Biochemist: What is the target, and where is the site?

Structural biologist: It is an alpha/beta hydrolase from Actinomycetes, possibly just one domain of it. The site spans a strand, neighbouring helices and nearby loops. All structures and binding outcomes here are computed, with no experiment behind them.

Biochemist: The target sequence is: MIQRKDVQFRADGAVQLRGWLFLPDGPGPHPAITMAHGYAAAKEHGLEPFARAFAESGFVVLVHDHRGFGASDGRPRQDVDPWRQIADWRRATSFLESLPEV

Our starting nanobody is: QVQLVESGGSLVQPGGSLRLSCAASGRIGGIYYNGWFRQAPGKEREFVAAISWKTGTPNYADSAKGRFTLSRDNTKNTVYLQMNSLKPDDTAVYYCAALELGAGGPVYIAETYWGQGTQVTVSS

Predicted starting complex, target first:
């Protein structure tokens, strides 16, 4: 069974974003997928089955909590900021690109 | 954008069967997974089943295994959830979901889409 690992990475404004990393078996490099929870949906348990399925297909998968939600930093809580979220997606992508398995 | 339209929700007796449909339309070429979640009153939305559009391989939650079957009609861009041996605990709004991968790589951003839901009620 692929292990779910807690991870974090720095985003703009000294905010840490936190989430789960799923590493596929086998030698790299692997393609990667980043995803996040929907605001109206149940938190991380809604995406875990998808993340595991992708990892079993050979992807490194990052599932993060959006800024201001769940385990991620950010204030005000539960505030949606589309411009910062665009930057946060770029940070999530950069985090994955930095991994030796990608 | 991807639009998802559910149908087939109904009132059934315990032990009964029901077939849900989810039709996908719009920019569907990037859809990788399509499937079903459900939400009972006062509970969190939970995974039921999903199928890969690429491989056709289904994946089921433990609560669905052996009772529910997910299938796909590629010509209609529609997934079906056949639900057998229904129990009162299966009562929920059932939501269709799709997971799309964006263009590019080697790092892809996944986007999720949700339908508006269809009510399933299992009651004697």

Numbering each chain sequentially, how do they meet?

Structural biologist: The binder's CDR3 pairs with the target strand through backbone hydrogen bonds to Ala32 and Thr34, while CDR1, CDR3 and framework side chains cover the target's Phe50 and Phe54. This is our first baseline, the design to beat. Mutations always refer to the binder.

Biochemist: Is the design with Tyr33→Met, Leu99→Ala and Tyr108→Pro an improvement?

Structural biologist: No, it's a predicted step backward. Met33 in CDR1 loses the target's Phe50, though Ala99 in CDR3 keeps both phenylalanines. Pro108 gives up the target's Phe59 and the hydrogen bond to its Ala32. Proline has no backbone NH, which may weaken the pairing.

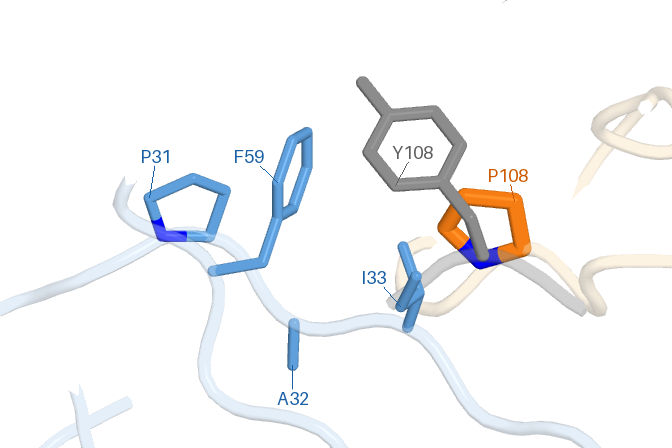
Tyr108→Pro near target Pro31, Ala32, Ile33 and Phe59, with the old side chain gray, the new one orange and target residues blue. Dashes in these pictures mark polar contacts in a single prediction; the discussion ignores those that don't recur across predictions.

Biochemist: Are Tyr32→Ser, Leu101→Arg and Val107→Leu neutral for binding?

Structural biologist: No, they're predicted to be very detrimental, leaving no reliable placement. Tyr32 and Leu101 lay against the target's Phe54, and Val107 among its Ala32, Thr93, Leu96 and Glu97. A charge at 101 plausibly suits that greasy surface poorly.

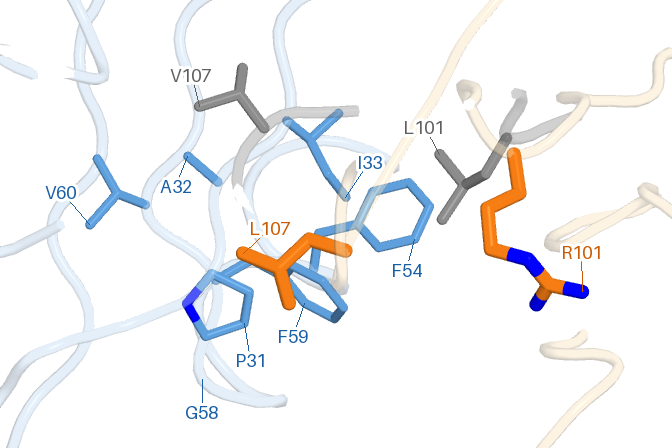
Val107→Leu and Leu101→Arg laid onto the earlier pose, near target Ala32, Ile33, Phe54 and Phe59.

Biochemist: Do Tyr33→His, Leu101→Tyr and Ile109→Thr improve binding, or are they a liability?

Structural biologist: A serious liability in the model, which cannot settle on a complex. All three add polarity at largely hydrophobic contacts: 33 by the target's Phe50 and Phe54, 101 by its Ile33, and 109 by its Trp89. Any could contribute.

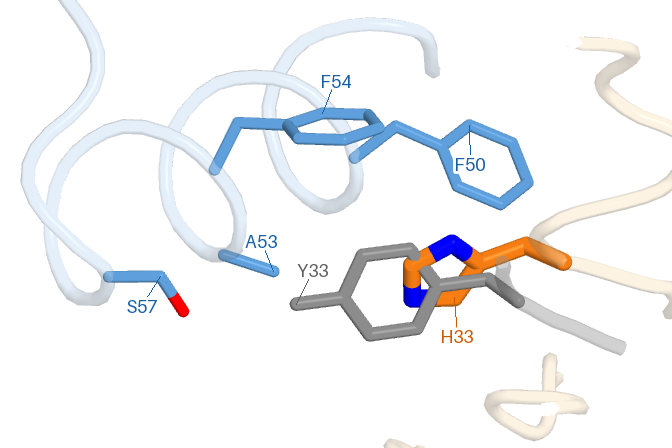
Tyr33→His beside target Phe50, Ala53, Phe54 and Ser57.

Biochemist: How do Tyr32→Ala, Tyr33→Leu, Leu99→Ile and Gly104→Phe change affinity?

Structural biologist: They probably leave predicted affinity unchanged, so the baseline stays. Ala32, Leu33 and Ile99 keep their predecessors' partners, suggesting that CDR1 can manage without these rings. Phe104 newly reaches the target's Trp89 and Arg90, while the binder's Pro106 loses its backbone hydrogen bond.

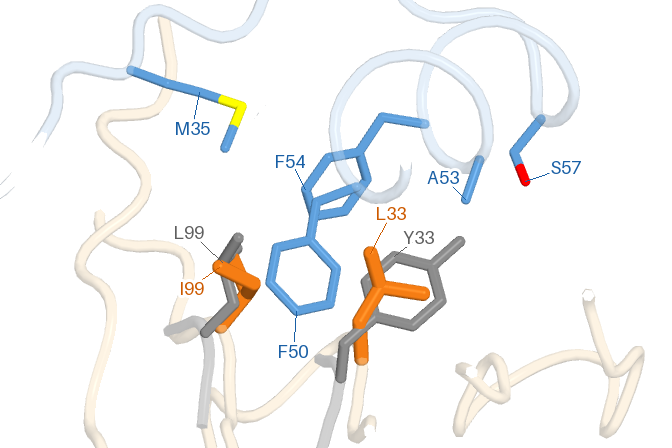
Tyr33→Leu and Leu99→Ile near target Met35, Phe50, Ala53 and Phe54.

Biochemist: Does the design with Gly30→Asn, Tyr33→Met, Lys54→Arg and Leu99→Ile bind less well than the baseline?

Structural biologist: No, it's predicted to bind better, and becomes the baseline. Met33 and Ile99 still meet the target's Phe50 and Phe54, while Asn30 and Arg54 make no lasting contact. Flexible methionine and branched isoleucine may fit those rings more snugly, but the contacts don't explain the gain.

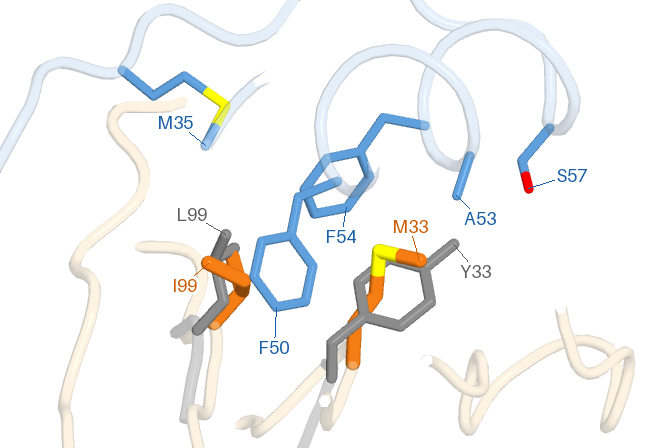
Tyr33→Met and Leu99→Ile near target Met35, Phe50, Ala53 and Phe54.

Biochemist: Is adding Tyr32→Phe, Gly35→Leu and Leu101→Ile an improvement?

Structural biologist: No, the prediction takes a large step backward, with no dependable binding arrangement. Tyr32 touched the target's Phe54 and Phe59, and Gly35 grazed its Phe50, perhaps leaving little room for leucine. Isoleucine also reshapes the contact at 101.

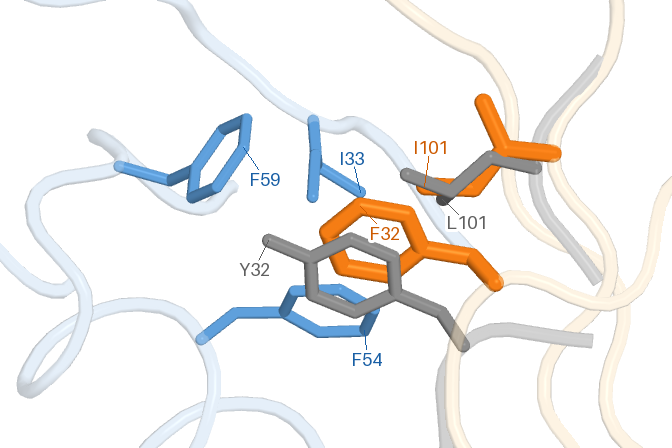
Leu101→Ile and Tyr32→Phe near target Ile33, Phe54 and Phe59.

Biochemist: Is the set Gly35→Glu, Leu101→Glu, Val107→Leu and Thr112→Pro neutral?

Structural biologist: No, it's expected to be strongly detrimental, and the docking becomes uncertain. Glutamates at 35 and 101 would put charge beside the target's phenylalanines, where shedding water is costly. Leucine enlarges Val107's contact, and proline constrains CDR3 where Thr112 brushed the target's Met35.

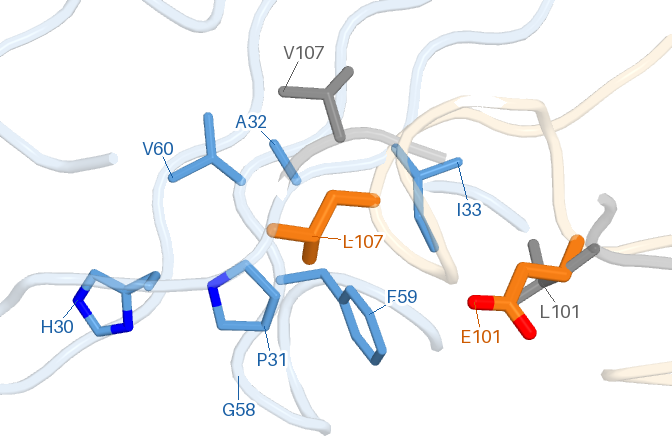
Val107→Leu and Leu101→Glu laid onto the earlier pose, near target Ala32, Ile33 and Phe59.

Biochemist: Do Ile99→Leu, Pro106→Ala and Thr112→Asn help or hurt?

Structural biologist: They hurt predicted binding badly, and no convincing complex emerges. Leu99 met the target's phenylalanines in the starting design, Pro106 bonded through its backbone, and Thr112 was marginal. The old contacts don't explain so large a loss.

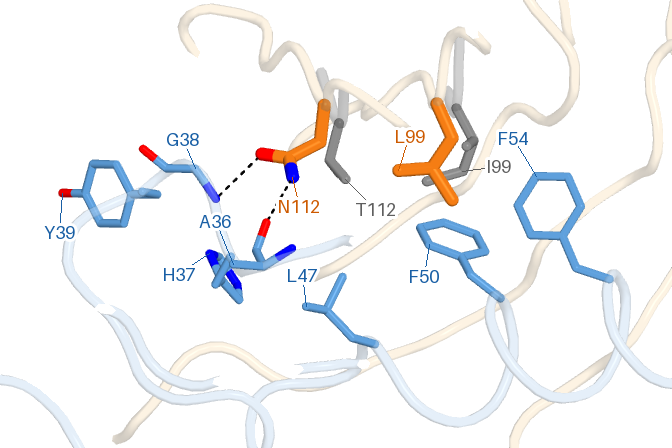
Ile99→Leu and Thr112→Asn near target Ala36, Leu47, Phe50 and Phe54.

Biochemist: What do Gly35→Arg, Leu101→Gly, Val107→Asn and Tyr108→Trp do to affinity?

Structural biologist: They probably lower it sharply, as the model finds no trustworthy fit. Glycine removes the side chain covering the target's Ile33 and Phe54, asparagine brings polarity beside its Leu96, and arginine and tryptophan add bulk near its Phe50 and Phe59 respectively.

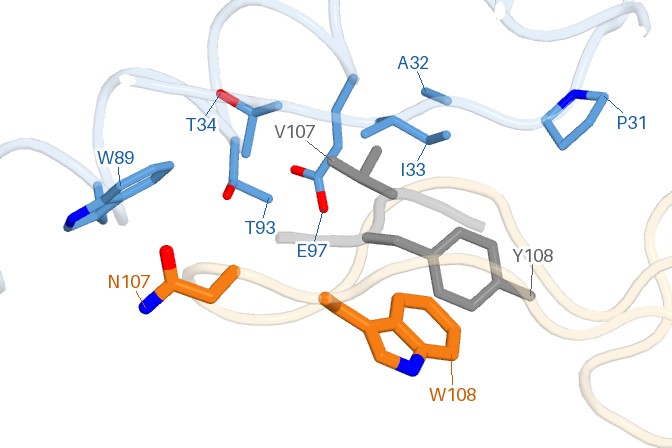
Tyr108→Trp and Val107→Asn near target Ala32, Thr34, Trp89, Thr93 and Glu97.

Biochemist: Does the design with Tyr32→Ala, Pro106→Arg and Thr112→Ser bind less well?

Structural biologist: No, it's predicted to bind better, so all three carry forward. Arg106 keeps the backbone bond to the target's Ala32, lies along its Glu97, and hydrogen-bonds to the backbone of Glu97 and Val102. Those bonds may outweigh position 32 releasing the target's Phe59 and position 112 losing touch. The binder's Ile99 also reaches the target's Met35.

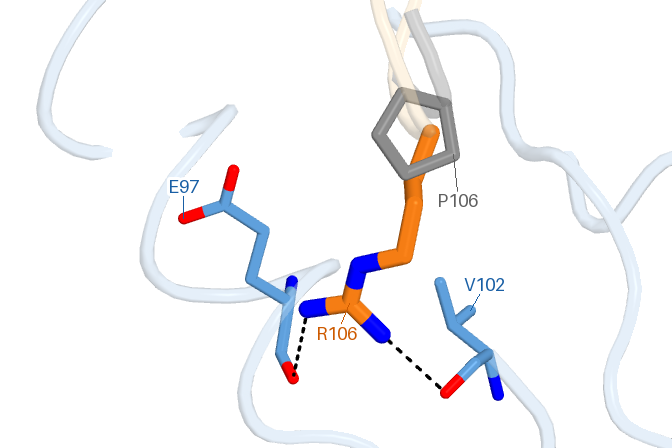
Pro106→Arg beside target Glu97 and Val102.

Biochemist: Do Gly35→Ser, Leu101→Pro and Tyr108→Leu improve on that baseline?

Structural biologist: No, they're a major predicted setback, and the binder shifts. Ser35 still skims the target's Phe50, but Pro101 leaves its Ile33 and Phe54. Leu108 trades its strand hydrogen bonds and the target's Phe59 for Trp89, suggesting that the pairing has slipped.

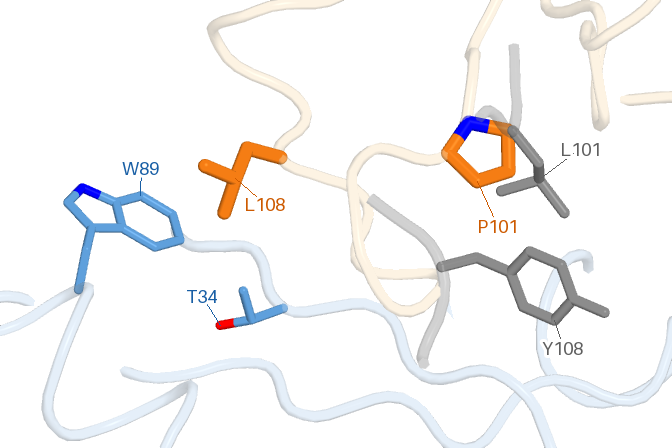
Tyr108→Leu and Leu101→Pro near target Thr34 and Trp89, with the old binder laid onto the new pose.

Biochemist: Are Met33→Tyr, Ser52→Asn and Arg54→Ser neutral?

Structural biologist: No, they're detrimental in the prediction. Tyr33 has methionine's partners, position 52 in CDR2 stays out of contact, and Ser54 loses arginine's light touch on the target's Phe59. The binder's Ala50 and Ile99 release the target's Phe50 and Met35 respectively, hinting at looser packing.

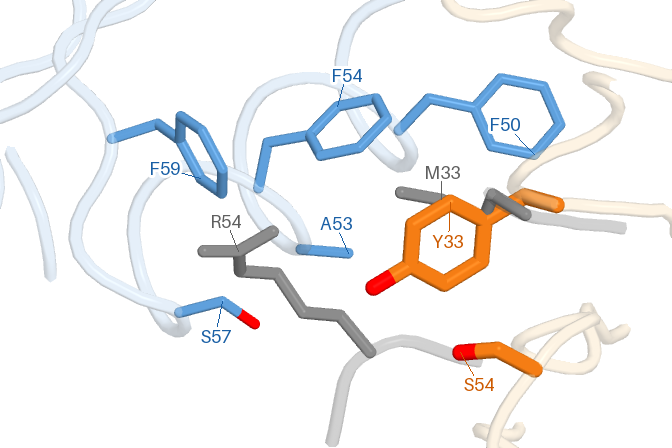
Met33→Tyr and Arg54→Ser near target Phe50, Ala53, Phe54 and Phe59.

Biochemist: Are Met33→Leu, Arg54→Ser and Pro58→Thr a benefit or a liability?

Structural biologist: A predicted liability. Leu33 keeps the same partners, and position 58 remains off the interface. Again the contacts with the target's Phe59, from 54, and Met35, from 99, disappear. Both designs replace Met33 and Arg54 together, so either could matter.

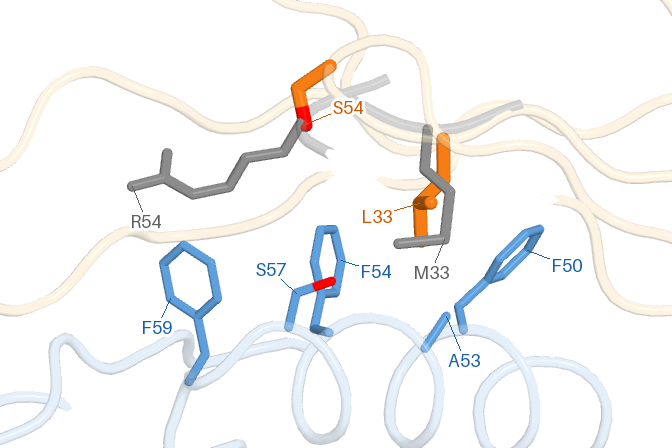
Met33→Leu and Arg54→Ser near target Phe50, Ala53, Phe54 and Phe59.

Biochemist: How does affinity respond to Ala32→Phe, Asn59→Arg, Tyr108→Leu and Ile109→Gln?

Structural biologist: It probably falls, going by the model, although Arg59 forms a salt bridge with the target's Glu56. Phe32 gains no partner. Leu108 keeps the backbone bonds but loses the target's Phe59, and Gln109 puts a polar group by its Trp89. Poorer hydrophobic packing may outweigh the bridge.

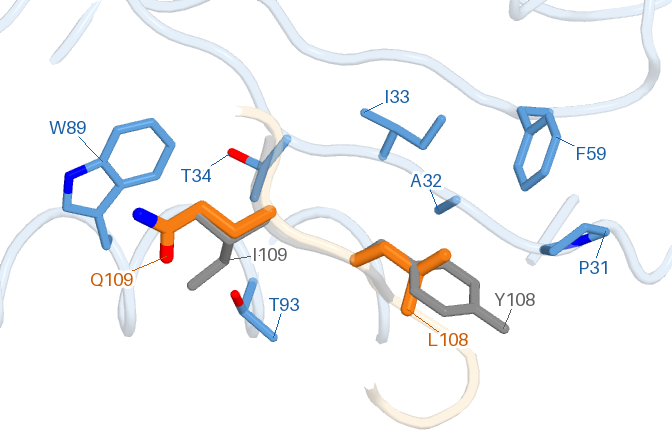
Tyr108→Leu and Ile109→Gln near target Ala32, Thr34, Phe59 and Trp89.

Biochemist: Does the design with Ile99→Leu, Tyr108→Asp and Ile109→Leu bind less well?

Structural biologist: Yes, far less well in the prediction, and it repositions. Leu99 loses the target's Met35. Asp108 leaves the strand for the target's Trp89, while Leu109 moves from there to bond with its Ala36. CDR3 seems to slide out of register, perhaps because these side chains normally anchor it.

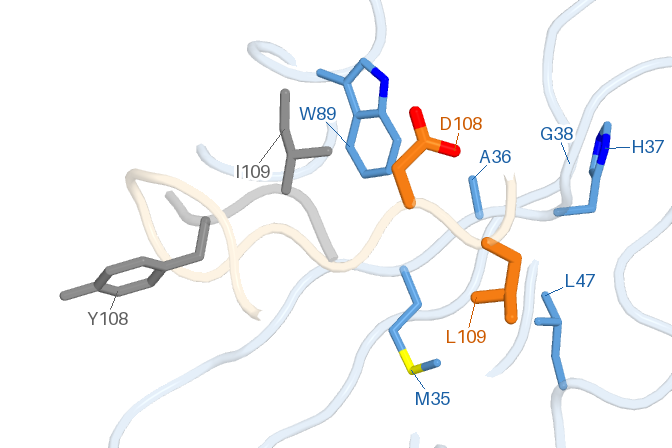
Ile109→Leu and Tyr108→Asp near target Ala36, His37, Leu47 and Trp89, with the old binder laid onto the new pose.

Biochemist: Is Thr55→Gln with Ile99→Tyr and Ile109→Tyr an improvement?

Structural biologist: No, it's a big predicted step backward. Yet Gln55 sits more firmly against the target's Ser57, Tyr99 adds its Leu47, and Tyr109 keeps its Thr34 and Trp89. The contacts don't account for the loss, though the larger rings may crowd the interface.

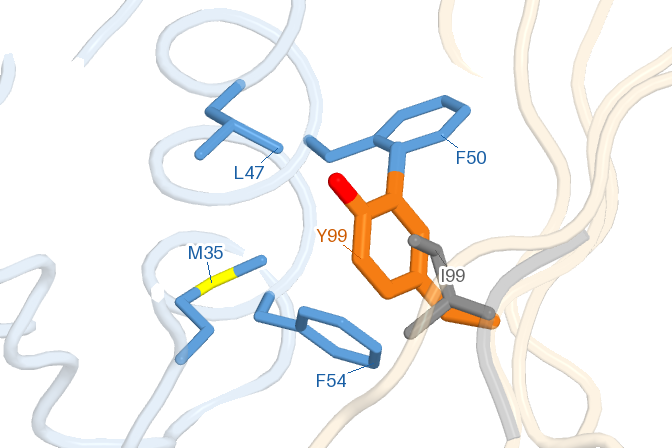
Ile99→Tyr among target Met35, Leu47, Phe50 and Phe54.

Biochemist: Are Ala50→Ser, Ile109→Val and Ala110→Asp neutral changes?

Structural biologist: No, they're predicted to be highly detrimental, leaving the binder's placement unresolved. Ala50 touched the target's Phe50, Ile109 its Trp89, and Ala110 its Met35 while bonding to Thr34. Burying aspartate there could be costly, and serine and valine offer less hydrophobic surface.

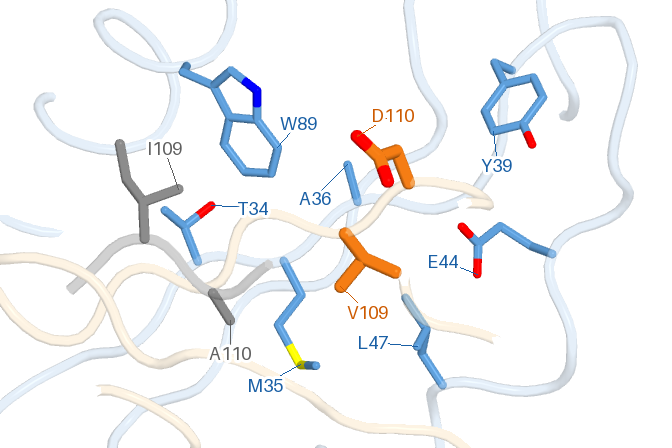
Ile109→Val and Ala110→Asp laid onto the earlier pose, near target Thr34, Met35 and Trp89.

Biochemist: Do Arg54→Thr, Ile99→Ser, Leu101→Ala and Val107→Ile improve binding or harm it?

Structural biologist: They harm modelled binding severely, with no clear docking. Shrinking 99 and 101 together would strip cover from the target's Phe54, a plausible cause. Threonine also shortens the reach toward its Phe59, and isoleucine adds bulk near its Leu96.

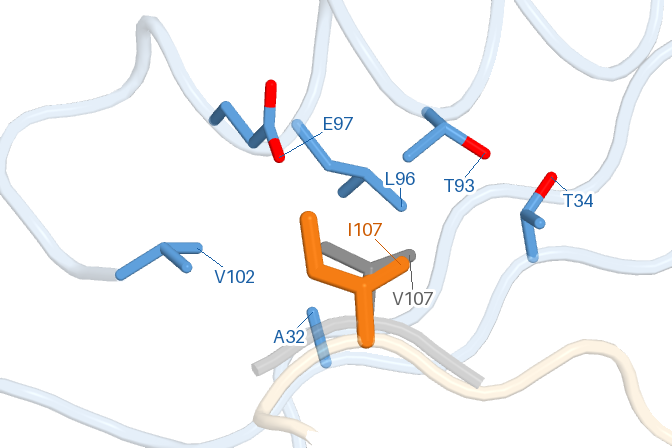
Val107→Ile near target Ala32, Thr93, Leu96 and Glu97.

Biochemist: How do Ser52→Asn, Thr57→Lys and Glu100→Ser change affinity?

Structural biologist: They probably raise predicted affinity, and all are kept. None of the old residues held a steady contact. Now Asn52 hydrogen-bonds to the target's Ser57 and Lys57 just reaches its acidic Glu56, while Ser100 stays clear and Ile99 loses the target's Met35. Asn52 made no such bond in the earlier design with Tyr33 and Ser54, so any benefit seems to depend on its neighbours.

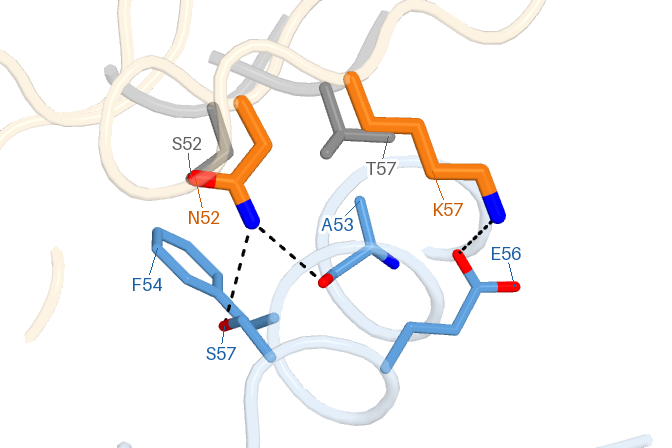
Ser52→Asn and Thr57→Lys near target Ala53, Phe54, Glu56 and Ser57.

Biochemist: Which design is best overall?

Structural biologist: That last one, predicted to be far better than the start, with a confidently modelled interface. It carries Gly30→Asn, Tyr32→Ala, Tyr33→Met, Ser52→Asn, Lys54→Arg, Thr57→Lys, Leu99→Ile, Glu100→Ser, Pro106→Arg and Thr112→Ser.

Its sequence is: QVQLVESGGSLVQPGGSLRLSCAASGRIGNIAMNGWFRQAPGKEREFVAAINWRTGKPNYADSAKGRFTLSRDNTKNTVYLQMNSLKPDDTAVYYCAAISLGAGGRVYIAESYWGQGTQVTVSS

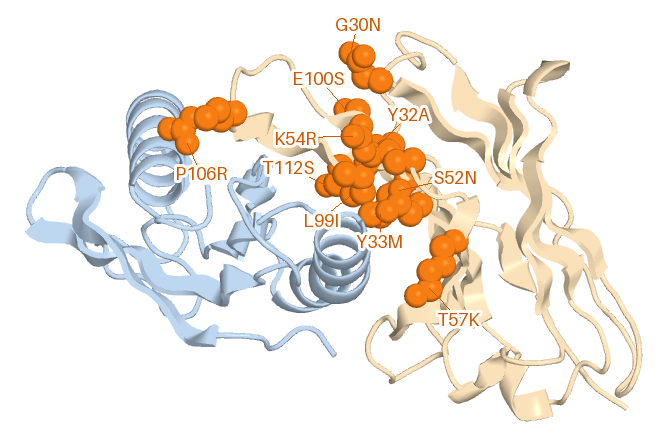
The whole final complex, with the target pale blue, the binder pale orange and side chains that differ from the start as orange spheres.

Biochemist: So what does this target want from a binder?

Structural biologist: The predictions favor medium-sized hydrophobic side chains around the target's Phe50 and Phe54: the binder's Met33, Ile99 and Leu101, with Phe37 alongside and small residues at 35 and 50. Alanine suffices at 32. Every design replacing Leu101 fares far worse, though each has other mutations too.

They also favor CDR3 residues 106 to 110 staying paired with the target strand, with Val107 against the target's Leu96, Tyr108 against its Phe59, Ile109 against its Trp89 and little Ala110 against its Met35. Polar side chains suit the rim, where Arg106 bonds to the target's backbone and Asn52 to its Ser57.

They disfavor charge in the hydrophobic centre, large size changes at 99, and substitutions that disturb the strand pairing. Since mutations always come in groups, these preferences are inferences, and extra contacts alone don't ensure better predicted binding.